Researcher: What is the starting design, and how does it sit?

Modeller: It is a nanobody against a chitin-binding protein from Amycolatopsis arida.

Target: MKTRMAGLWQAAQRDNRFTMNVYDQALHGADYYLVYITRQGFDPTRQSLRWSDFELVEEVGRTAPANNTRIDVDAGTRTGRHIVYTIWQASHMDQSYYLCSDVTFSGRR

Starting nanobody: DVQLQASGGGSVQAGGSLRLSCVASQNISEFRVVGWYRQVPGSQRERVALILKGKPTYAGSVEGRFTISRDNAKNSIYLQMNNLKPEDSAVYYCRAVRIIDYWGQGTQVTVSS

Modelled complex:
């Protein structure tokens, strides 16, 4: 994993259906986005994140360059503290961006 | 941990063909994205081809000449390269992505005019 993160954070409250905005100042575009959310039962006190802690919830194919790209995400029936982990692959080079957010899901879709 | 072994590079005359292979140490059906990138010295690696959800995407410079494929039964990712040009000369790296990415060690392709 490019970045390992663990511990407790102040997390944004969100409904289980939400929209992420990916800000692309340099207009890289994307070959794909992959959005993962921690599984229900994830232990936020763990020292490191492992791929087995995450489930894929959204995937978006190639998108044209734009300063703001909106990705609709459905967290399903998750409740409580979670990590949303997004892989953004720039469209023409091997530059990858890894976006981590702390989120508390209400359970409301 | 996943290991990717790239092979099939070599020297070929312009207009020729090569087929690159990349064998994974684990079942590749679990990878959401597989792909090939290439790099010439002094440049960043660039995307040549990738597959997401069975749909391939190609760099404009190779579209129509290159074909990416995957064979889950053989744990393999392929790049068929036809009508090769000198500007295709590079080290080619296979890549596989789940939540983290894995890279092959690279295989050199050299196209002489």
């Amino acid at each position: 994993m490019k970045t390992r993160m663990a511990g407790l954070w102040q997390a944004a409250q969100r409904d289980n259906r939400f929209t992420m905005n990916v800000y692309d100042q340099a207009l890289h575009g994307a070959d794909y986005y992959l959005v993962y959310i921690t599984r229900q039962g994830f232990d936020p006190t763990r020292q490191s994140l492992r791929w087995s802690d995450f489930e894929l919830v959204e995937e978006v194919g190639r998108t044209a360059p734009a300063n703001n790209t909106r990705i609709d995400v459905d967290a399903g029936t998750r409740t409580g503290r979670h990590i949303v982990y997004t892989i953004w692959q720039a469209s023409h080079m091997d530059q990858s961006y890894y976006l981590c957010s702390d989120v508390t899901f209400s359970g409301r879709r | 941990d996943v290991q990717l072994q790239a092979s099939g590079g070599g020297s070929v005359q312009a207009g020729g063909s090569l087929r690159l292979s990349c064998v994974a140490s684990q079942n590749i059906s679990e990878f959401r994205v597989v792909g090939w990138y290439r790099q010439v010295p002094g440049s960043q690696r660039e995307r040549v081809a990738l597959i997401l959800k069975g749909k391939p995407t190609y760099a404009g410079s190779v579209e129509g000449r290159f074909t990416i494929s995957r064979d889950n039964a053989k744990n393999s990712i392929y790049l068929q390269m036809n009508n090769l040009k000198p500007e295709d000369s590079a080290v080619y790296y296979c890549r596989a992505v789940r939540i983290i990415d894995y890279w092959g060690q690279g295989t050199q392709v050299t196209v002489s005019s």

Both the structures and the effects of mutations are computed predictions, not measurements. Mutations are all in the nanobody, numbered sequentially along its chain.

The nanobody lies across the target's strands. CDR1 and CDR2 meet target Asp31, Tyr32, Leu34, Leu56 and Glu59, while CDR3 reaches an aromatic patch of Tyr36, Trp51, Phe54 and Tyr85. Framework arginines form salt bridges with target Asp31 and Asp94.

Researcher: What does Leu50 to Met do in CDR2?

Modeller: It is predicted to impair binding. Both side chains pack against target Asp31 and Tyr32, and binder Arg95 gains a hydrogen bond to that tyrosine. The contacts don't explain the decline, so the start remains the incumbent.

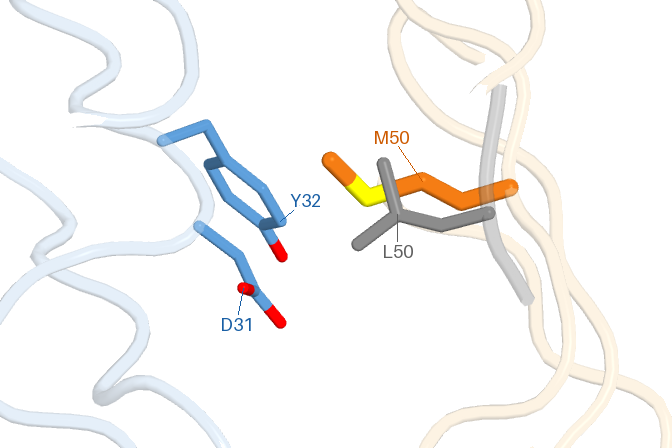
Leu50 to Met beside target Asp31 and Tyr32, with the old side chain gray, the new orange and target residues blue. Throughout, dashed lines are the polar contacts of just the one model drawn; some don't hold up in repeat predictions, and the text doesn't count them.

Researcher: And Leu50 to Glu?

Modeller: Predicted affinity falls sharply, and no reliable pose emerges. A carboxylate where leucine rested on target Asp31 and Tyr32 would plausibly repel the aspartate and give up hydrophobic packing.

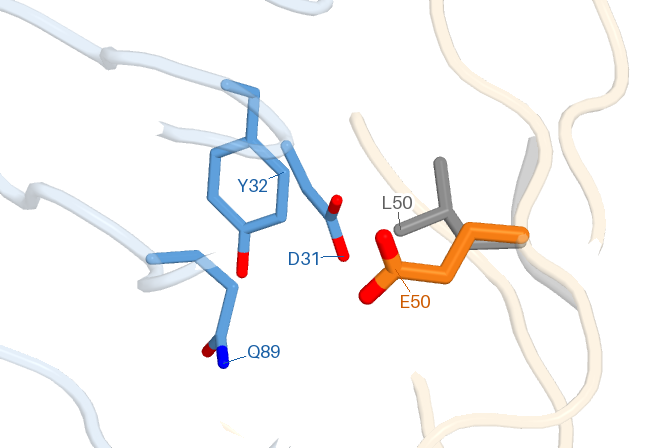
Leu50 to Glu, with target Asp31, Tyr32 and Gln89.

Researcher: How about Ile99 to Val in CDR3?

Modeller: That is predicted to strengthen binding, and it becomes the incumbent. Valine keeps isoleucine's packing against target Tyr36, Trp51, Phe54 and Tyr85, and adds a backbone hydrogen bond to Tyr85. Having one carbon fewer may let the loop settle closer.

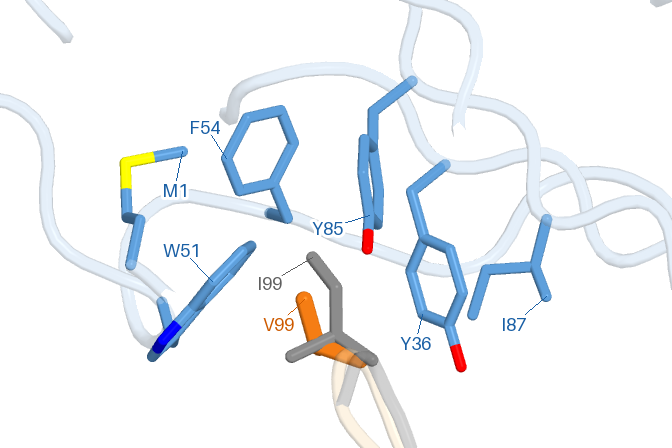
Ile99 to Val among target Tyr36, Trp51, Phe54 and Tyr85.

Researcher: What happens with Leu52 to Val in CDR2?

Modeller: This candidate is a poorer predicted binder and is dropped. Leucine only grazes the target, whereas valine packs on its Tyr32 and Glu59, and other binder residues gain contacts with Leu34 and Glu59. However, binder Arg45 and Arg47 lose backbone hydrogen bonds to target Asp94 and His92, which may offset those gains here.

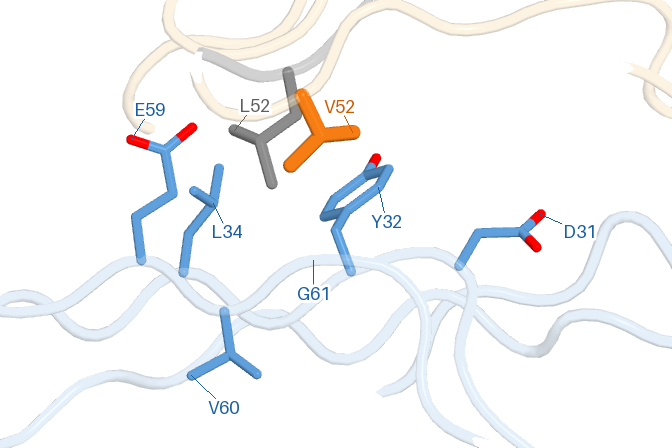
Leu52 to Val near target Tyr32, Leu34 and Glu59.

Researcher: And Thr57 to Asp, also in CDR2?

Modeller: Predicted binding is essentially unchanged, so the incumbent stays. Threonine brushes target Arg62, and aspartate forms a salt bridge with it. But the new charge also sits near target Asp31, and binder Arg47 loses its backbone bond to target His92. The effects may cancel.

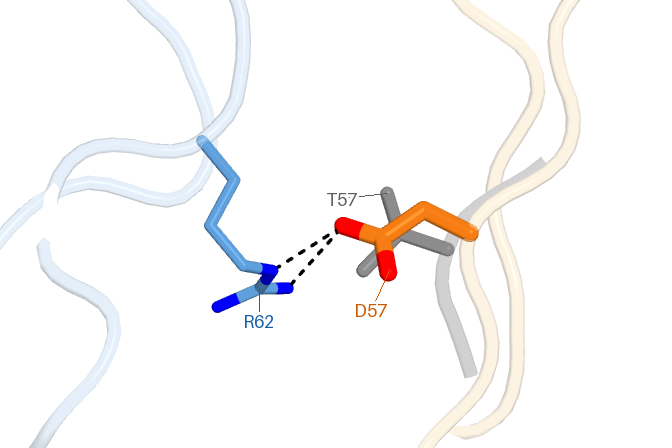
Thr57 to Asp beside target Arg62.

Researcher: What about Leu50 to Met with Val99 in place?

Modeller: It is again expected to hurt. Methionine keeps leucine's contacts with target Asp31 and Tyr32, and binder Arg47 gains packing on that aspartate. Perhaps the branched, less flexible leucine simply fits better.

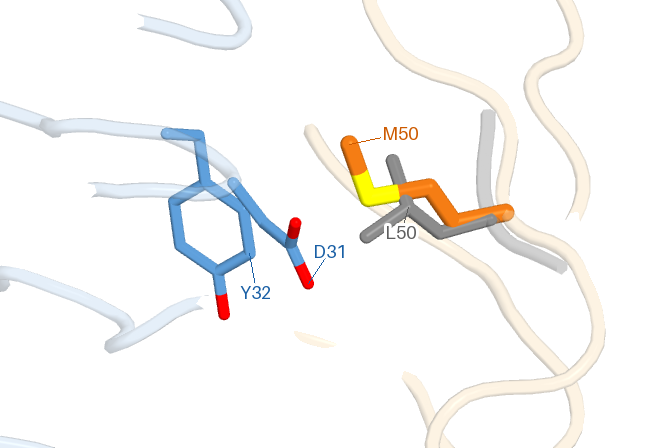
Leu50 to Met, with target Asp31 and Tyr32.

Researcher: Suppose Val33 to Leu, Arg95 to Asn and Arg98 to Trp come together?

Modeller: They are predicted to weaken binding greatly, leaving the pose uncertain. In the incumbent, Val33 packs on target Tyr32, Arg95 hydrogen-bonds to target Gln89 and Ser96, and Arg98 makes only glancing contact. Asparagine may be too short for those bonds, but no single mutation can be blamed.

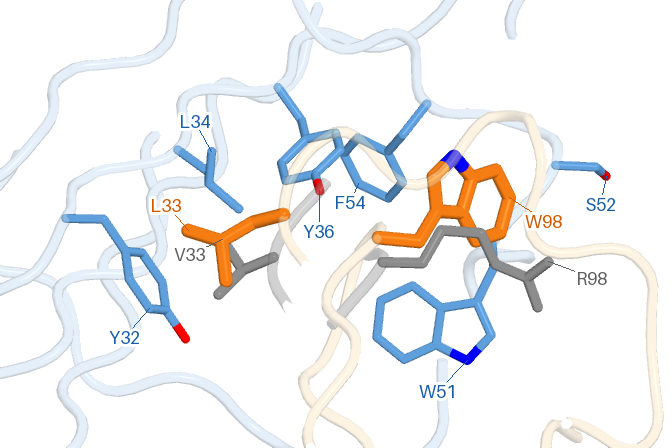
Arg98 to Trp and Val33 to Leu, with target Tyr32, Leu34, Tyr36 and Trp51.

Researcher: And Arg32 to His, Val33 to Tyr and Arg98 to Leu?

Modeller: This is a far poorer predicted binder, with no dependable placement. It replaces an arginine that packs on target Leu34 and Leu56 and pairs with Glu59. Tyrosine may also crowd target Tyr32, though the three effects cannot be separated.

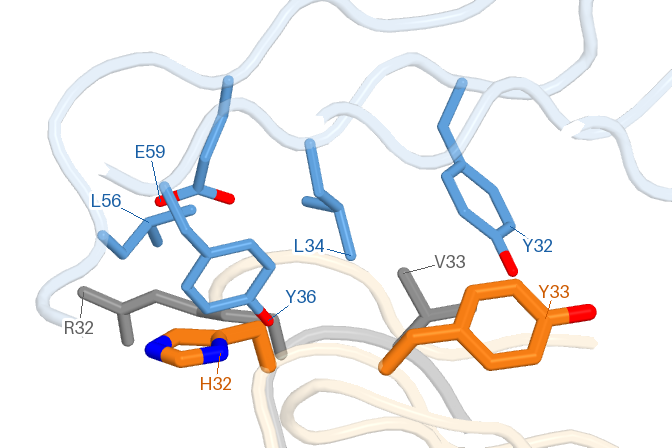
Arg32 to His and Val33 to Tyr, with target Tyr32, Leu34, Leu56 and Glu59.

Researcher: What of Leu52 to Trp, Arg95 to Asp and Val97 to Glu?

Modeller: Predicted affinity falls steeply, and the complex has no convincing arrangement. Leu52 and Val97 lie lightly against target Tyr32 and Leu34, where bulk or charge might fit badly. Replacing Arg95 also removes the side chain that bonds to target Gln89 and Ser96. Any of these could contribute.

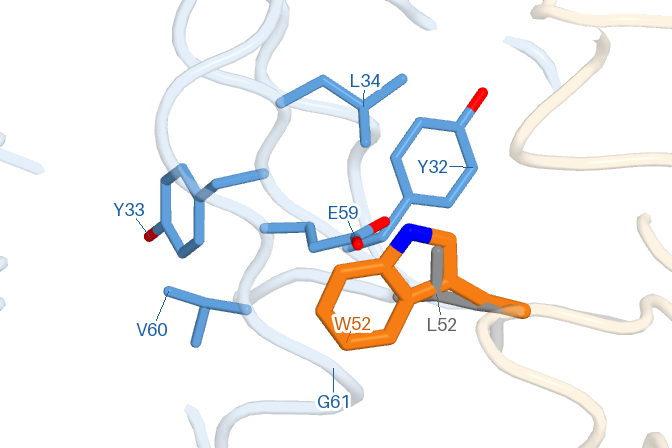
Leu52 to Trp, laid onto the earlier design's pose, with target Tyr32, Leu34 and Glu59.

Researcher: How does Val97 to Tyr fare alone?

Modeller: It is expected to hurt badly, and the pose becomes unreliable. Valine only skims target Tyr32, Leu34 and Ile87, but light contact need not mean spare room. An aromatic ring is probably too large here.

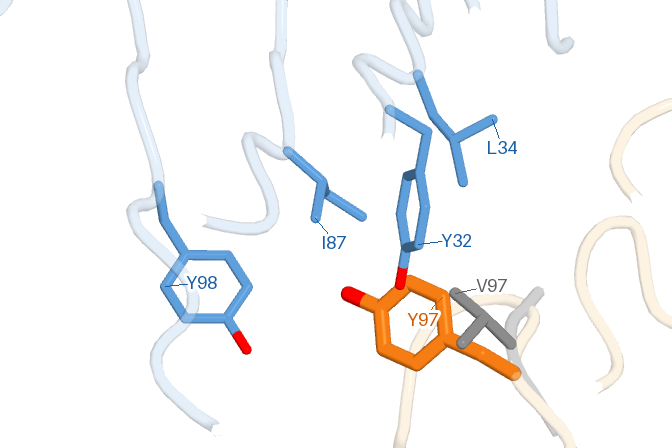
Val97 to Tyr among target Tyr32, Leu34, Ile87 and Tyr98.

Researcher: What about Arg95 to Ile, Ile100 to Glu and Asp101 to Ala?

Modeller: Together they are predicted to impair binding severely, with no trustworthy pose. Isoleucine cannot make arginine's side-chain hydrogen bonds, and glutamate puts charge where Ile100 packed on target Trp51. Asp101 had only slight contact with target Tyr98. Which change matters most is unresolved.

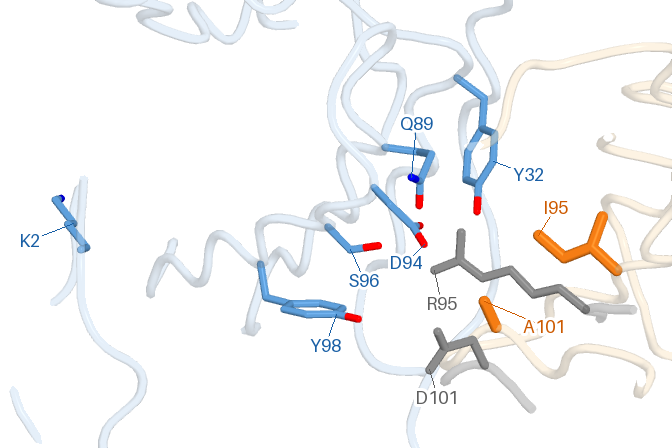
Arg95 to Ile and Asp101 to Ala, with target Gln89, Ser96 and Tyr98.

Researcher: And Arg32 to Asp, Leu52 to Val and Ile100 to Leu?

Modeller: Predicted affinity rises, and all three pass into the incumbent. Asp32 gives up arginine's salt bridge to target Glu59, but still packs on Leu34 and Leu56 and now hydrogen-bonds to Tyr36. Val52 again packs on target Tyr32 and Glu59, with the same framework backbone bonds lost, while Leu100 has little contact with target Trp51. Since Val52 alone was unfavorable, the gain presumably needs one or both of its partners.

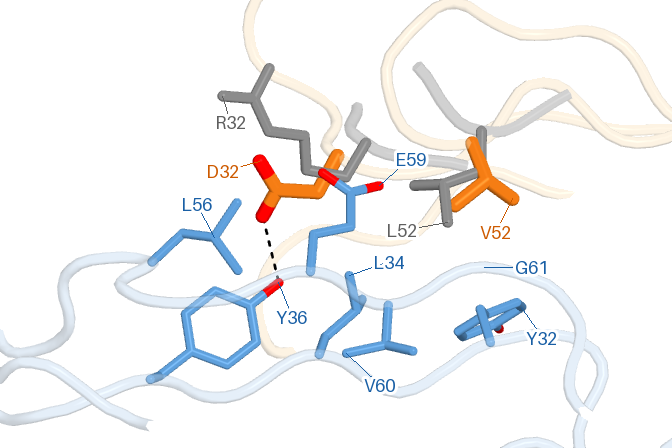
Arg32 to Asp and Leu52 to Val, with target Tyr32, Leu34, Tyr36, Leu56 and Glu59.

Researcher: What does Thr57 to Asp do in this background?

Modeller: Here it is predicted to improve binding, and it is kept. Threonine has no consistent target contact, while aspartate packs on target Arg62 and forms a salt bridge with it. This time no close approach to target Asp31 appears, and the bond to target His92 is already gone, which may explain the different result.

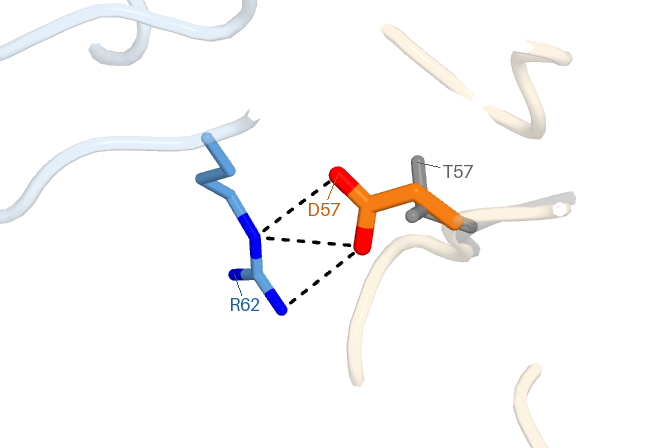
Thr57 to Asp, with target Arg62.

Researcher: How about Leu50 to Phe, Tyr58 to Arg and Arg98 to Tyr?

Modeller: The combination is predicted to weaken binding substantially. Phe50 still packs on target Asp31 and Tyr32, but Arg58 loses tyrosine's faint contact with target Arg62. Binder Tyr98 lacks arginine's hydrogen bond to the backbone of target Phe54. Binder Asp32 and Lys53 also lose contacts with target Leu34 and Glu59, respectively. The cause cannot be narrowed to one mutation.

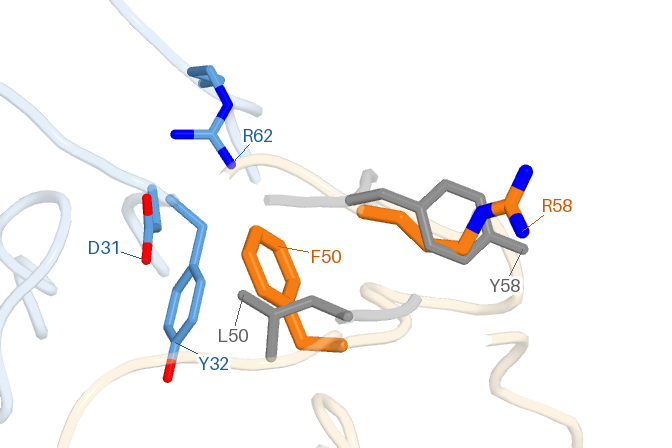
Leu50 to Phe and Tyr58 to Arg, with target Asp31, Tyr32 and Arg62.

Researcher: And Val52 to Arg?

Modeller: It is a poorer predicted binder. Arginine keeps valine's packing partners, reaches target Gly61 and forms a salt bridge with Glu59. Yet binder Lys53 loses its backbone bond to that glutamate, and Val97 loses packing on target Leu34. The long side chain may disturb more than it adds.

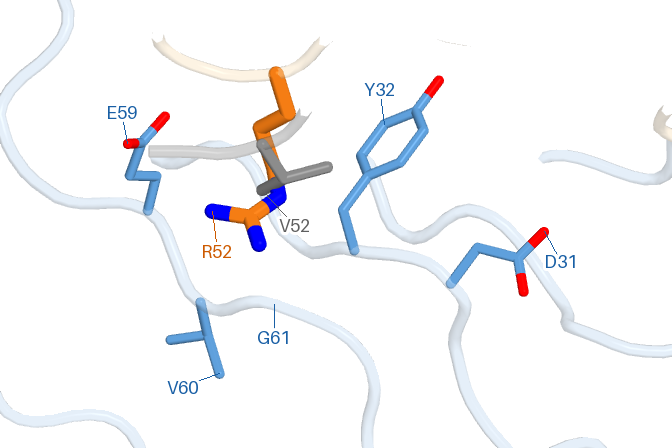
Val52 to Arg near target Tyr32, Glu59 and Gly61.

Researcher: What about Asp101 to Trp in CDR3?

Modeller: That is expected to hurt. Aspartate hydrogen-bonds to target Tyr98, whereas tryptophan only packs against it, apparently an inadequate exchange.

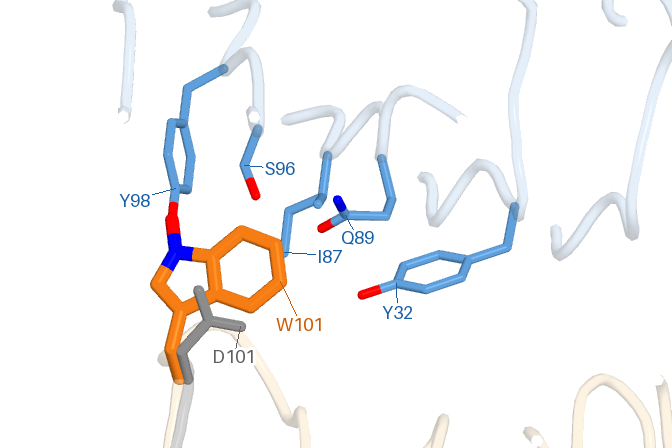
Asp101 to Trp, with target Tyr98, Gln89 and Ser96.

Researcher: Which design is best overall?

Modeller: The one carrying Arg32 to Asp, Leu52 to Val, Thr57 to Asp, Ile99 to Val and Ile100 to Leu. It is a far better predicted binder than the start, with a confidently modelled interface.

Final nanobody: DVQLQASGGGSVQAGGSLRLSCVASQNISEFDVVGWYRQVPGSQRERVALIVKGKPDYAGSVEGRFTISRDNAKNSIYLQMNNLKPEDSAVYYCRAVRVLDYWGQGTQVTVSS

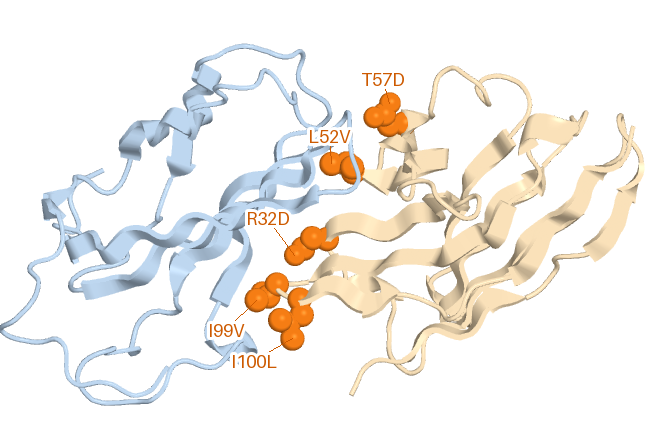
The whole final complex, target pale blue and binder pale orange, with side chains that differ from the start as orange spheres.

Researcher: So what does this target want?

Modeller: The predictions favor compact hydrophobic side chains on its exposed strands: binder Val99 at the patch around target Tyr36, Trp51 and Phe54, Leu50 against target Asp31 and Tyr32, and Val33 and Val97 by target Leu34. Val52 is favored only in combination, alongside Asp32 and Leu100.

Polar partners complete the interface. Binder Asp57 pairs with target Arg62, helping only in the later background. Binder Asp32 and Asp101 hydrogen-bond to target Tyr36 and Tyr98, while framework Arg45 and Arg47 pair with target Asp94 and Asp31. Binder Arg95 bonds to target Tyr32, Gln89 and Ser96, and looks worth keeping, though it was never changed alone.

The predictions disfavor glutamate or methionine at binder position 50, arginine at 52, tyrosine at 97 and tryptophan at 101. They also suggest weighing any new salt bridge against the contacts it displaces.